A binder for this site on the zinc finger CGNR domain-containing protein from Micromonosporaceae has to satisfy two kinds of chemistry at once. Acidic and basic side chains call for polar partners, while aromatic rings and a proline-rich loop offer largely nonpolar surface and backbone groups.

Target sequence: MRSGSSRSVPAAAPGRLGMVQDFLNTLHVERGTDELGNPATAYVFLPPDGPDLPPPGPEDLARLRVLRRELRARCGDGPRDDDAFADLAAQAPLRLAPGDDGPLELTPTGEGNRAVPALLLAAVYDAERDGTWSRLKICHHDGCRWVFYDESRSRTGTWCAMGICGNRTKVAAYRRRTASVSNAAAARRSSVGRPQSSASTAARR

Starting 79-residue minibinder: GIDVEAKLEEFRRILEEEVRPRYGGDPNAFEKAALAALLEIEEAVAAAVAPLSEEEFAQLRELKYRMKQAIREGIEEIQ

Co-folded model of the target and the binder:
């Protein structure tokens, strides 16, 4: 049944941007976990028919964490570091090659684990050119920070498509105004939200 | 290696026996609870087989992909 078009379910981004969205969501702010913190789970964002890759090493993981940080910042999650981003891009060379359908495509020139940042950046480059990159957004609720694809016609969505995040914010604000014996600060030390510090520490702490 | 089919069956059982009874009236709550269960299975599998062979590494990617598809199917059944 398609009437009403699943407005309450987060949409997956189209094409290779869906892989980028999954990559950005390897950081699970609400849970306090990070799939890039473990070589075994680091590539779960890659589609199953993607390249055969060995497990990443520490330097591969470090590069991916920086790339994730910078791409998330460009979706609205924290400060940008343009020098770090430029350094990553400089180390992720791409070449033009004919695609299966004939149009030229950007493809990584490197192989193995070293090609993964380039693969992600090529997908971002394509999404910037076709206008879909700007629809990839960060949920503004600090405890959520989920990366969602904004399918709204006006491109003005500010909450993830789950809807729950917006309701949770309103309930928390209501509870603060009506007073509480065990307040949100006590609950927050258990991981409801981070203490105003950076989201980059969620995986290790 | 990883028994992907057995883990996927375990996940589907969790969706039907634990997640849907509690959250099947709200697709957003269903998805959130299902994702938490997915991550628990993923973490347990990764811990149980460390260090992973290249085959197991690929199997873990396959498992997550198929669990995500199962979540999407479960949401469509609610709607």
């Amino acid at each position: 049944m398609r009437s009403g078009s699943s407005r309450s379910v987060p949409a997956a981004a189209p094409g290779r941007l869906g892989m980028v969205q999954d990559f950005l969501n390897t950081l699970h702010v609400e849970r306090g976990t990070d799939e890039l913190g473990n070589p075994a789970t680091a590539y779960v964002f890659l589609p199953p028919d993607g390249p055969d890759l060995p497990p990443p090493g520490p330097e591969d993981l470090a590069r991916l964490r920086v790339l994730r940080r910078e791409l998330r910042a460009r979706c609205g999650d924290g400060p940008r570091d343009d020098d770090a981003f430029a350094d990553l891009a400089a180390q992720a060379p791409l070449r033009l090659a004919p695609g299966d359908d004939g149009p030229l495509e950007l493809t990584p020139t490197g192989e193995g684990n070293r090609a993964v940042p380039a693969l992600l950046l090529a997908a971002v480059y394509d999404a910037e050119r076709d206008g879909t990159w700007s629809r990839l957004k960060i949920c503004h609720h600090d405890g959520c920070r989920w990366v969602f694809y904004d399918e709204s016609r006006s491109r003005t969505g500010t909450w993830c498509a789950m809807g729950i995040c917006g309701n949770r914010t309103k309930v928390a604000a209501y509870r603060r105004r009506t007073a509480s014996v065990s307040n949100a600060a006590a609950a927050r030390r258990s991981s409801v939200g981070r203490p105003q510090s950076s989201a980059s520490t969620a995986a290790r702490r | 290696g990883i028994d992907v089919e057995a883990k996927l069956e375990e996940f589907r059982r969790i969706l039907e026996e634990e997640v849907r009874p509690r959250y099947g009236g709200d697709p957003n709550a269903f998805e959130k609870a299902a994702l938490a269960a997915l991550l628990e299975i993923e973490e347990a599998v990764a811990a149980a087989v460390a260090p992973l062979s290249e085959e197991e590494f690929a199997q873990l990617r396959e498992l997550k992909y198929r669990m995500k598809q199962a979540i999407r199917e479960g949401i469509e059944e609610i709607q």

All structures and binding outcomes here are computed predictions, not measurements. Each round modifies the baseline, the best design so far, and every substitution is in the binder.

## Round 1: N28E and R61Y

For N28E with R61Y, predicted binding is greatly weakened relative to the baseline. Originally, binder Asn28 in helix 2 rests against target Met162, while binder Arg61 in helix 3 lies against target Tyr43 and hydrogen-bonds to the Pro51 backbone. Tyrosine may be unable to reproduce that bond, but the variant cannot be placed reliably, and neither substitution can be blamed alone.

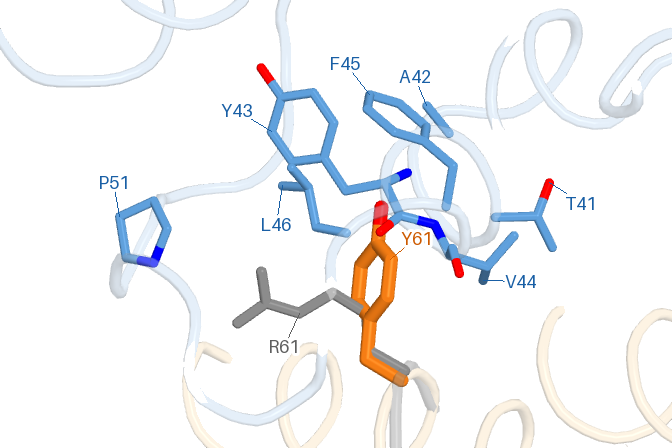
R61Y overlaid on the earlier pose near target Tyr43, Val44 and Pro51, with the old side chain gray, the new one orange and target residues blue. Dashes in these pictures mark polar contacts in a single prediction; the text goes by what most predictions agree on, which may be fewer bonds.

## Round 2: P27Y and K32Y

P27Y with K32Y is expected to weaken the complex. In helix 2, binder Pro27 grazes target Ser8 and Val9, whereas Tyr27 finds no lasting partner. Binder Tyr32 trades lysine's salt bridge to target Glu30 for a hydrogen bond and packing against Glu30, Arg168 and Val171. That packing apparently does not offset the loss of the charge pair, the proline or both.

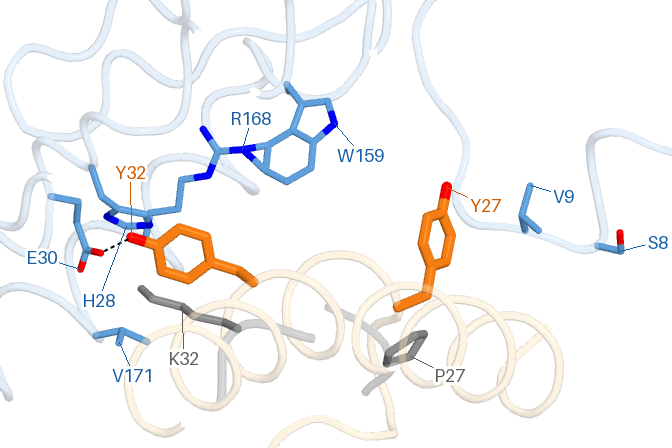
K32Y and P27Y with target Ser8, Val9, Glu30, Arg168 and Val171.

## Round 3: R61V and Q79H

Following R61V and Q79H, modelled affinity falls far below the baseline. Valine cannot make the side-chain hydrogen bond from binder Arg61 to the target loop, and histidine replaces the terminal glutamine that bonds to target Ser8. No dependable bound arrangement emerges. Losing Arg61 is a plausible cause shared with round 1, though again it is not isolated.

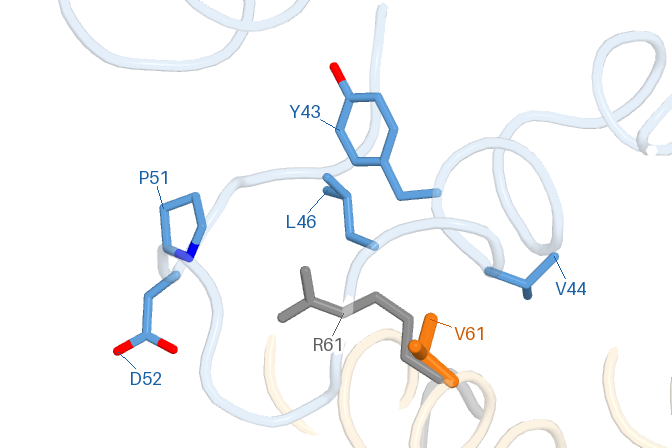
R61V overlaid on the earlier pose near target Tyr43, Leu46 and Pro51.

## Round 4: A36F

The predicted outcome of A36F is a gain of affinity. Binder Ala36 in helix 2 scarcely reaches target Arg31, but phenylalanine lies against Glu30, Arg31 and Val171. The ring probably fills spare room along the carbon stretches of these side chains. The binder also shifts, letting its Arg72 hydrogen-bond to the backbone of target Pro10. A36F joins the baseline.

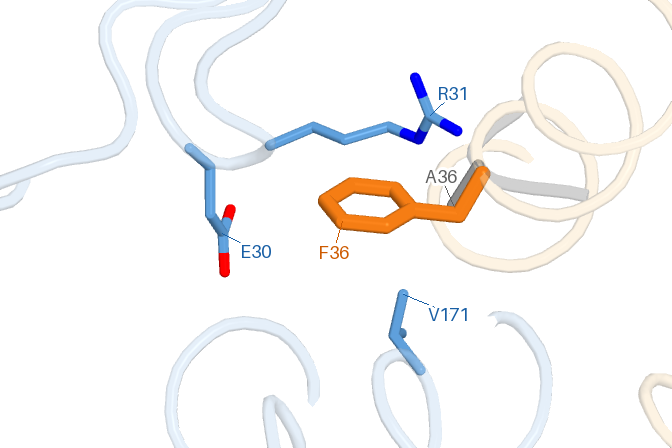
A36F with target Glu30, Arg31 and Val171, the old binder overlaid on the new pose.

## Round 5: L35Y

With L35Y, computed binding is much weaker than the baseline. Both side chains at this helix 2 position meet target Trp146, but the binder moves. Among other changes, binder Phe36 gains contact with that tryptophan, while binder Leu39 and Glu42 lose their packing against target Glu35. The larger, more polar tyrosine may push the helix out of a better fit.

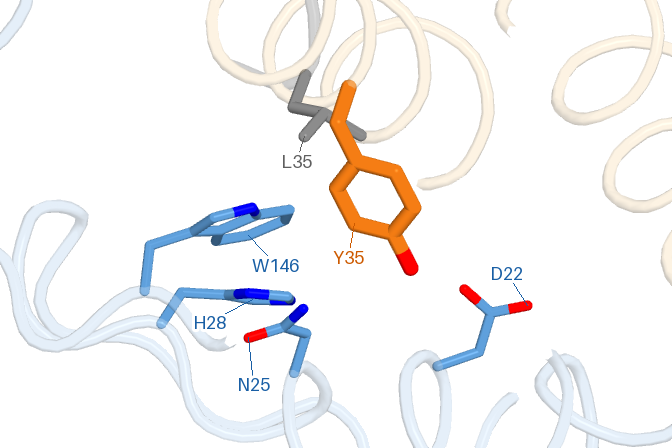
L35Y with target Asp22, Asn25, His28 and Trp146.

## Round 6: E31A

E31A is expected to leave the strength of the complex about unchanged. Binder Glu31 in helix 2 touches target Pro10 and Trp159, while alanine only brushes Trp159. As the pose adjusts, binder Arg72 loses its hydrogen bond and binder Leu35 reaches Trp159, perhaps in compensation. The substitution is not kept.

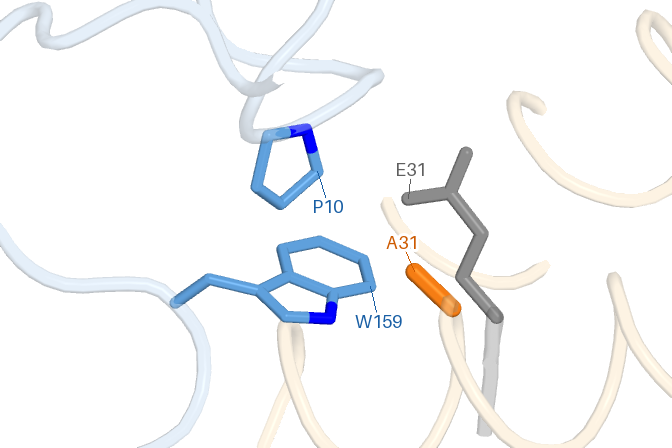
E31A with target Pro10 and Trp159.

## Round 7: E40D and F57L

Predicted affinity increases following E40D and F57L. In helix 2, the shorter binder Asp40 keeps the salt bridge to target Arg31 but gives up Arg175. In helix 3, binder Leu57 retains target Ala40 and Pro55 while releasing Tyr43, Pro54 and Pro56. The binder resettles, bringing its Glu54 against target Leu53 and Pro54. Smaller side chains may allow better seating, although the contacts do not reveal which change helps. Both are carried forward.

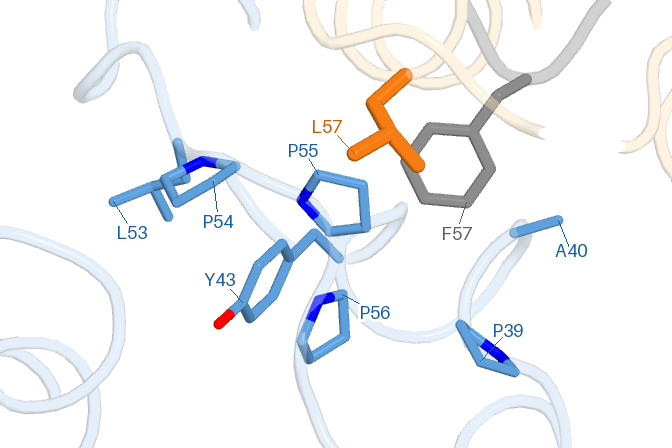
F57L with target Ala40, Tyr43, Pro54, Pro55 and Pro56.

## Round 8: L35Y

On the updated baseline, the prediction for L35Y is a large loss of affinity. Tyrosine still meets target Trp146, yet binder Asn28, Glu54 and Leu60 part from target Ile164, Leu53 and Thr41, respectively. The same result in two backgrounds suggests that leucine's size and shape suit this spot.

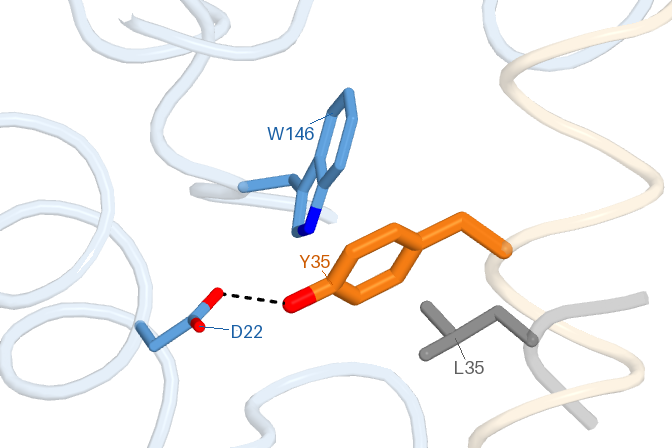
L35Y with target Asp22 and Trp146.

## Round 9: P27V and E42H

For P27V with E42H, modelled binding is sharply weakened. Binder position 27 remains at the fringe of the interface. In helix 2, binder His42 keeps glutamate's contacts with target Thr41 and Val44 but loses Glu35, and binder Leu60 slips off target Thr41. Removing an acid from beside another acid looks attractive, yet any relief seems outweighed in this pair.

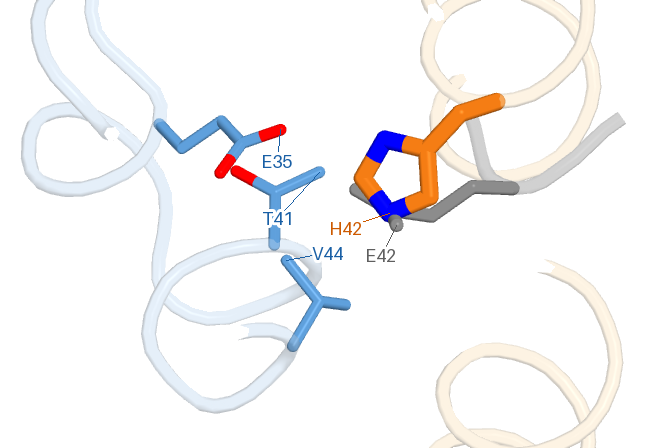
E42H with target Glu35, Thr41 and Val44.

## Round 10: E42F

E42F is expected to weaken the complex severely. The ring touches target Glu35 and Val44 but not Thr41. In the altered pose, binder Phe36 leaves target Arg31 and binder Leu57 leaves target Ala40. Taken with round 9, this suggests that a rigid ring fits here less well than flexible glutamate, despite the nearby like charge.

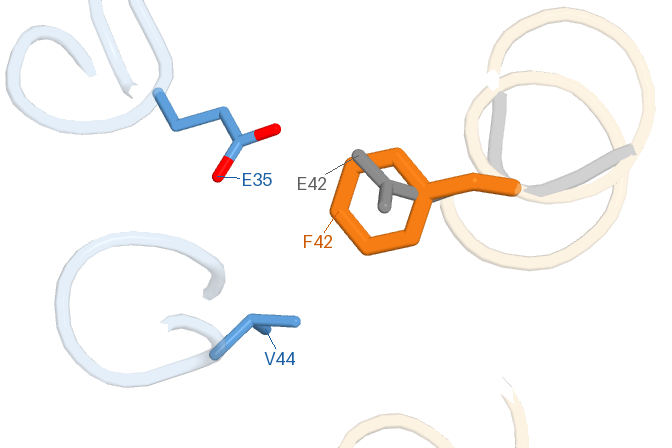
E42F with target Glu35 and Val44, the old binder overlaid on the new pose.

## Round 11: L39K and R61Y

Following L39K and R61Y, computed affinity drops steeply. In the baseline, binder Leu39 in helix 2 sits against target His28 and Arg31, where lysine could meet charge repulsion. Binder Arg61 lies along target Tyr43, Val44 and Leu46 and bonds to the backbones of Pro47 and Pro51. Either replacement could be costly, and the variant has no trustworthy pose to inspect.

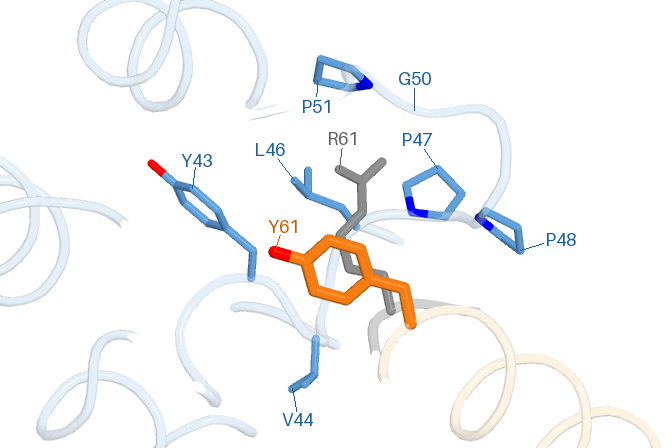
R61Y with target Tyr43, Val44, Leu46, Pro47 and Pro51.

## Round 12: E43Y and E54A

The predicted outcome of E43Y with E54A is a loss of affinity. Binder Tyr43 in helix 2 exchanges glutamate's salt bridge to target Arg31 for contact with Thr33, Glu35 and Thr41. Binder Ala54 in helix 3 no longer holds target Leu53 and Pro54. The new packing seems insufficient to repay these losses.

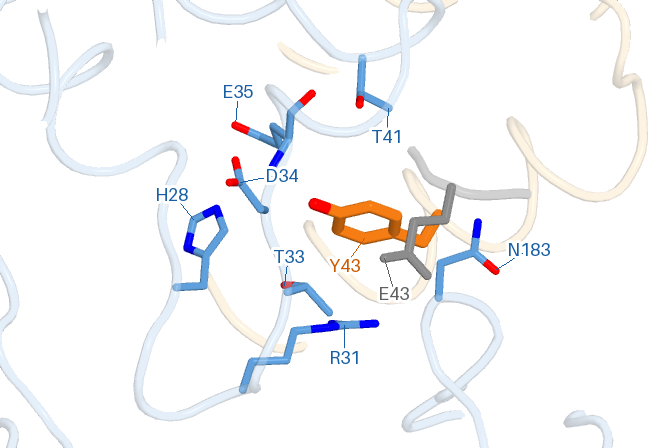
E43Y with target Arg31, Thr33, Glu35 and Thr41.

## Round 13: L57Y and L60D

With L57Y and L60D, both in helix 3, predicted binding is far weaker. Binder Tyr57 leaves target Ala40 and lies on Pro54 and Pro55. Binder Asp60 loses leucine's contacts with target Thr41 and Val44 and only skims Ala40. A charge on this mostly nonpolar patch is a likely penalty, though the tyrosine may contribute.

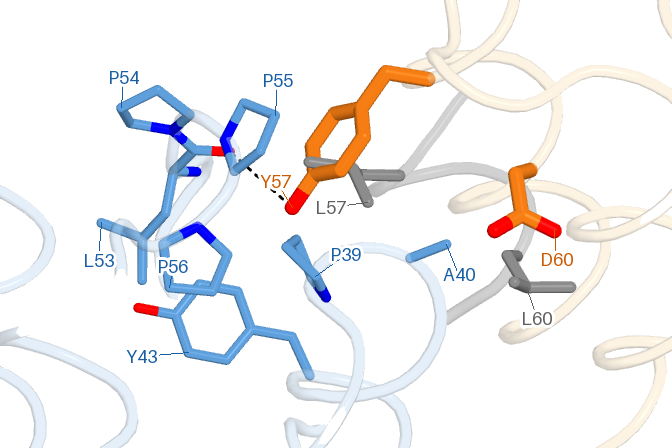
L57Y and L60D with target Ala40, Tyr43, Pro54 and Pro55.

## Round 14: K32Q and L52P

K32Q with L52P is expected to strengthen the complex. Binder Gln32 replaces the salt bridge to target Glu30 with a hydrogen bond, and its neutrality may help near target Arg168. In the loop before helix 3, binder Pro52 keeps target Ala40 and adds Pro55, while binder Leu60 also reaches Ala40. Proline may stiffen the loop too, but the two substitutions' effects cannot be separated. Both enter the baseline.

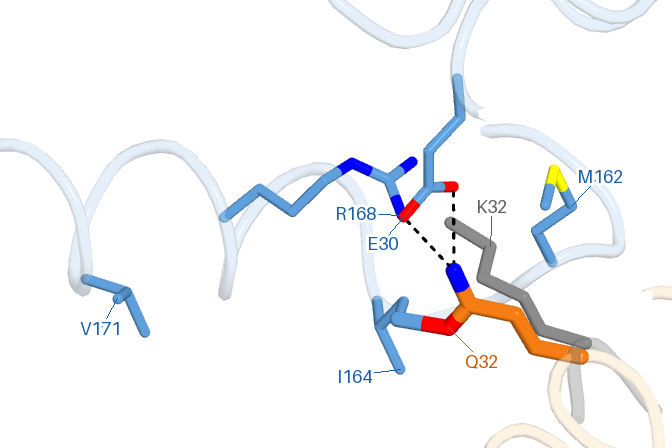
K32Q with target Glu30, Ile164, Arg168 and Val171.

## Round 15: N28M

Following N28M, modelled affinity is roughly maintained. Binder Met28 turns asparagine's glancing contacts with target Arg7, Ser8 and Val9 into fuller packing, and binder Asp26 gains a hydrogen bond to target Asn167. The contacts do not explain why these additions bring no clear benefit. The baseline keeps Asn28.

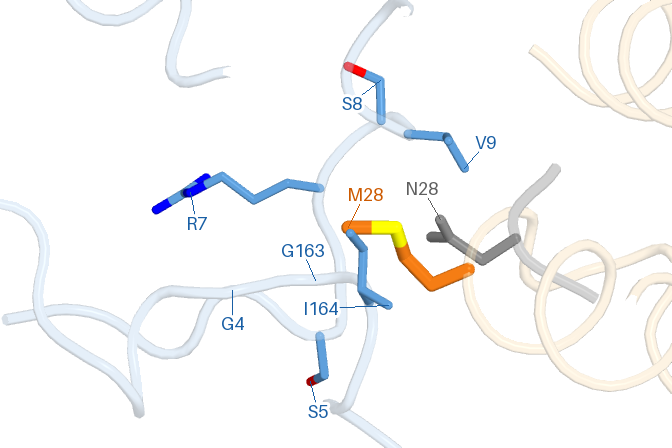
N28M with target Arg7, Ser8, Val9 and Ile164.

## The resulting design

The best design comes from round 14 and carries K32Q, A36F, E40D, L52P and F57L. It is predicted to bind far better than the start, with a confidently modelled interface.

Final sequence: GIDVEAKLEEFRRILEEEVRPRYGGDPNAFEQAALFALLDIEEAVAAAVAPPSEEELAQLRELKYRMKQAIREGIEEIQ

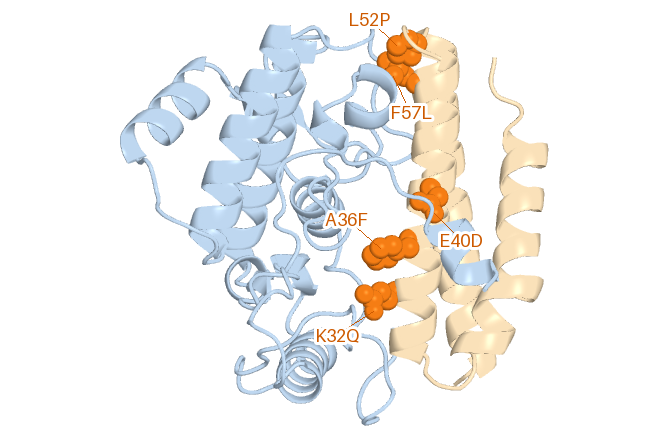
The final complex, with the target pale blue, the binder pale orange and side chains that differ from the start as orange spheres.

## What this target wants

On binder helix 2, the predictions favor Leu35 against target Trp146, with Phe36 and Leu39 covering the target's His28 to Arg31 stretch. Phe36 is the only gain traced to a single substitution. Polar binder residues complete this face: Asp40 and Glu43 pair with target Arg31, Gln32 bonds to target Glu30, and Glu42 fits against target Glu35, Thr41 and Val44.

In the binder's loop and helix 3, they favor aliphatic Pro52, Leu57 and Leu60 around target Ala40 and Pro55, and Arg61 donating hydrogen bonds to the backbone of the proline-rich loop. Binder Lys64 and Lys68, never varied, form salt bridges with target Glu35 and Asp22.

The predictions argue against tyrosine at binder position 35 and phenylalanine at 42. With less certainty, since the evidence comes from paired substitutions, they also disfavor histidine at 42, replacing Arg61 or Glu43, and putting a charge in place of Leu39 or Leu60.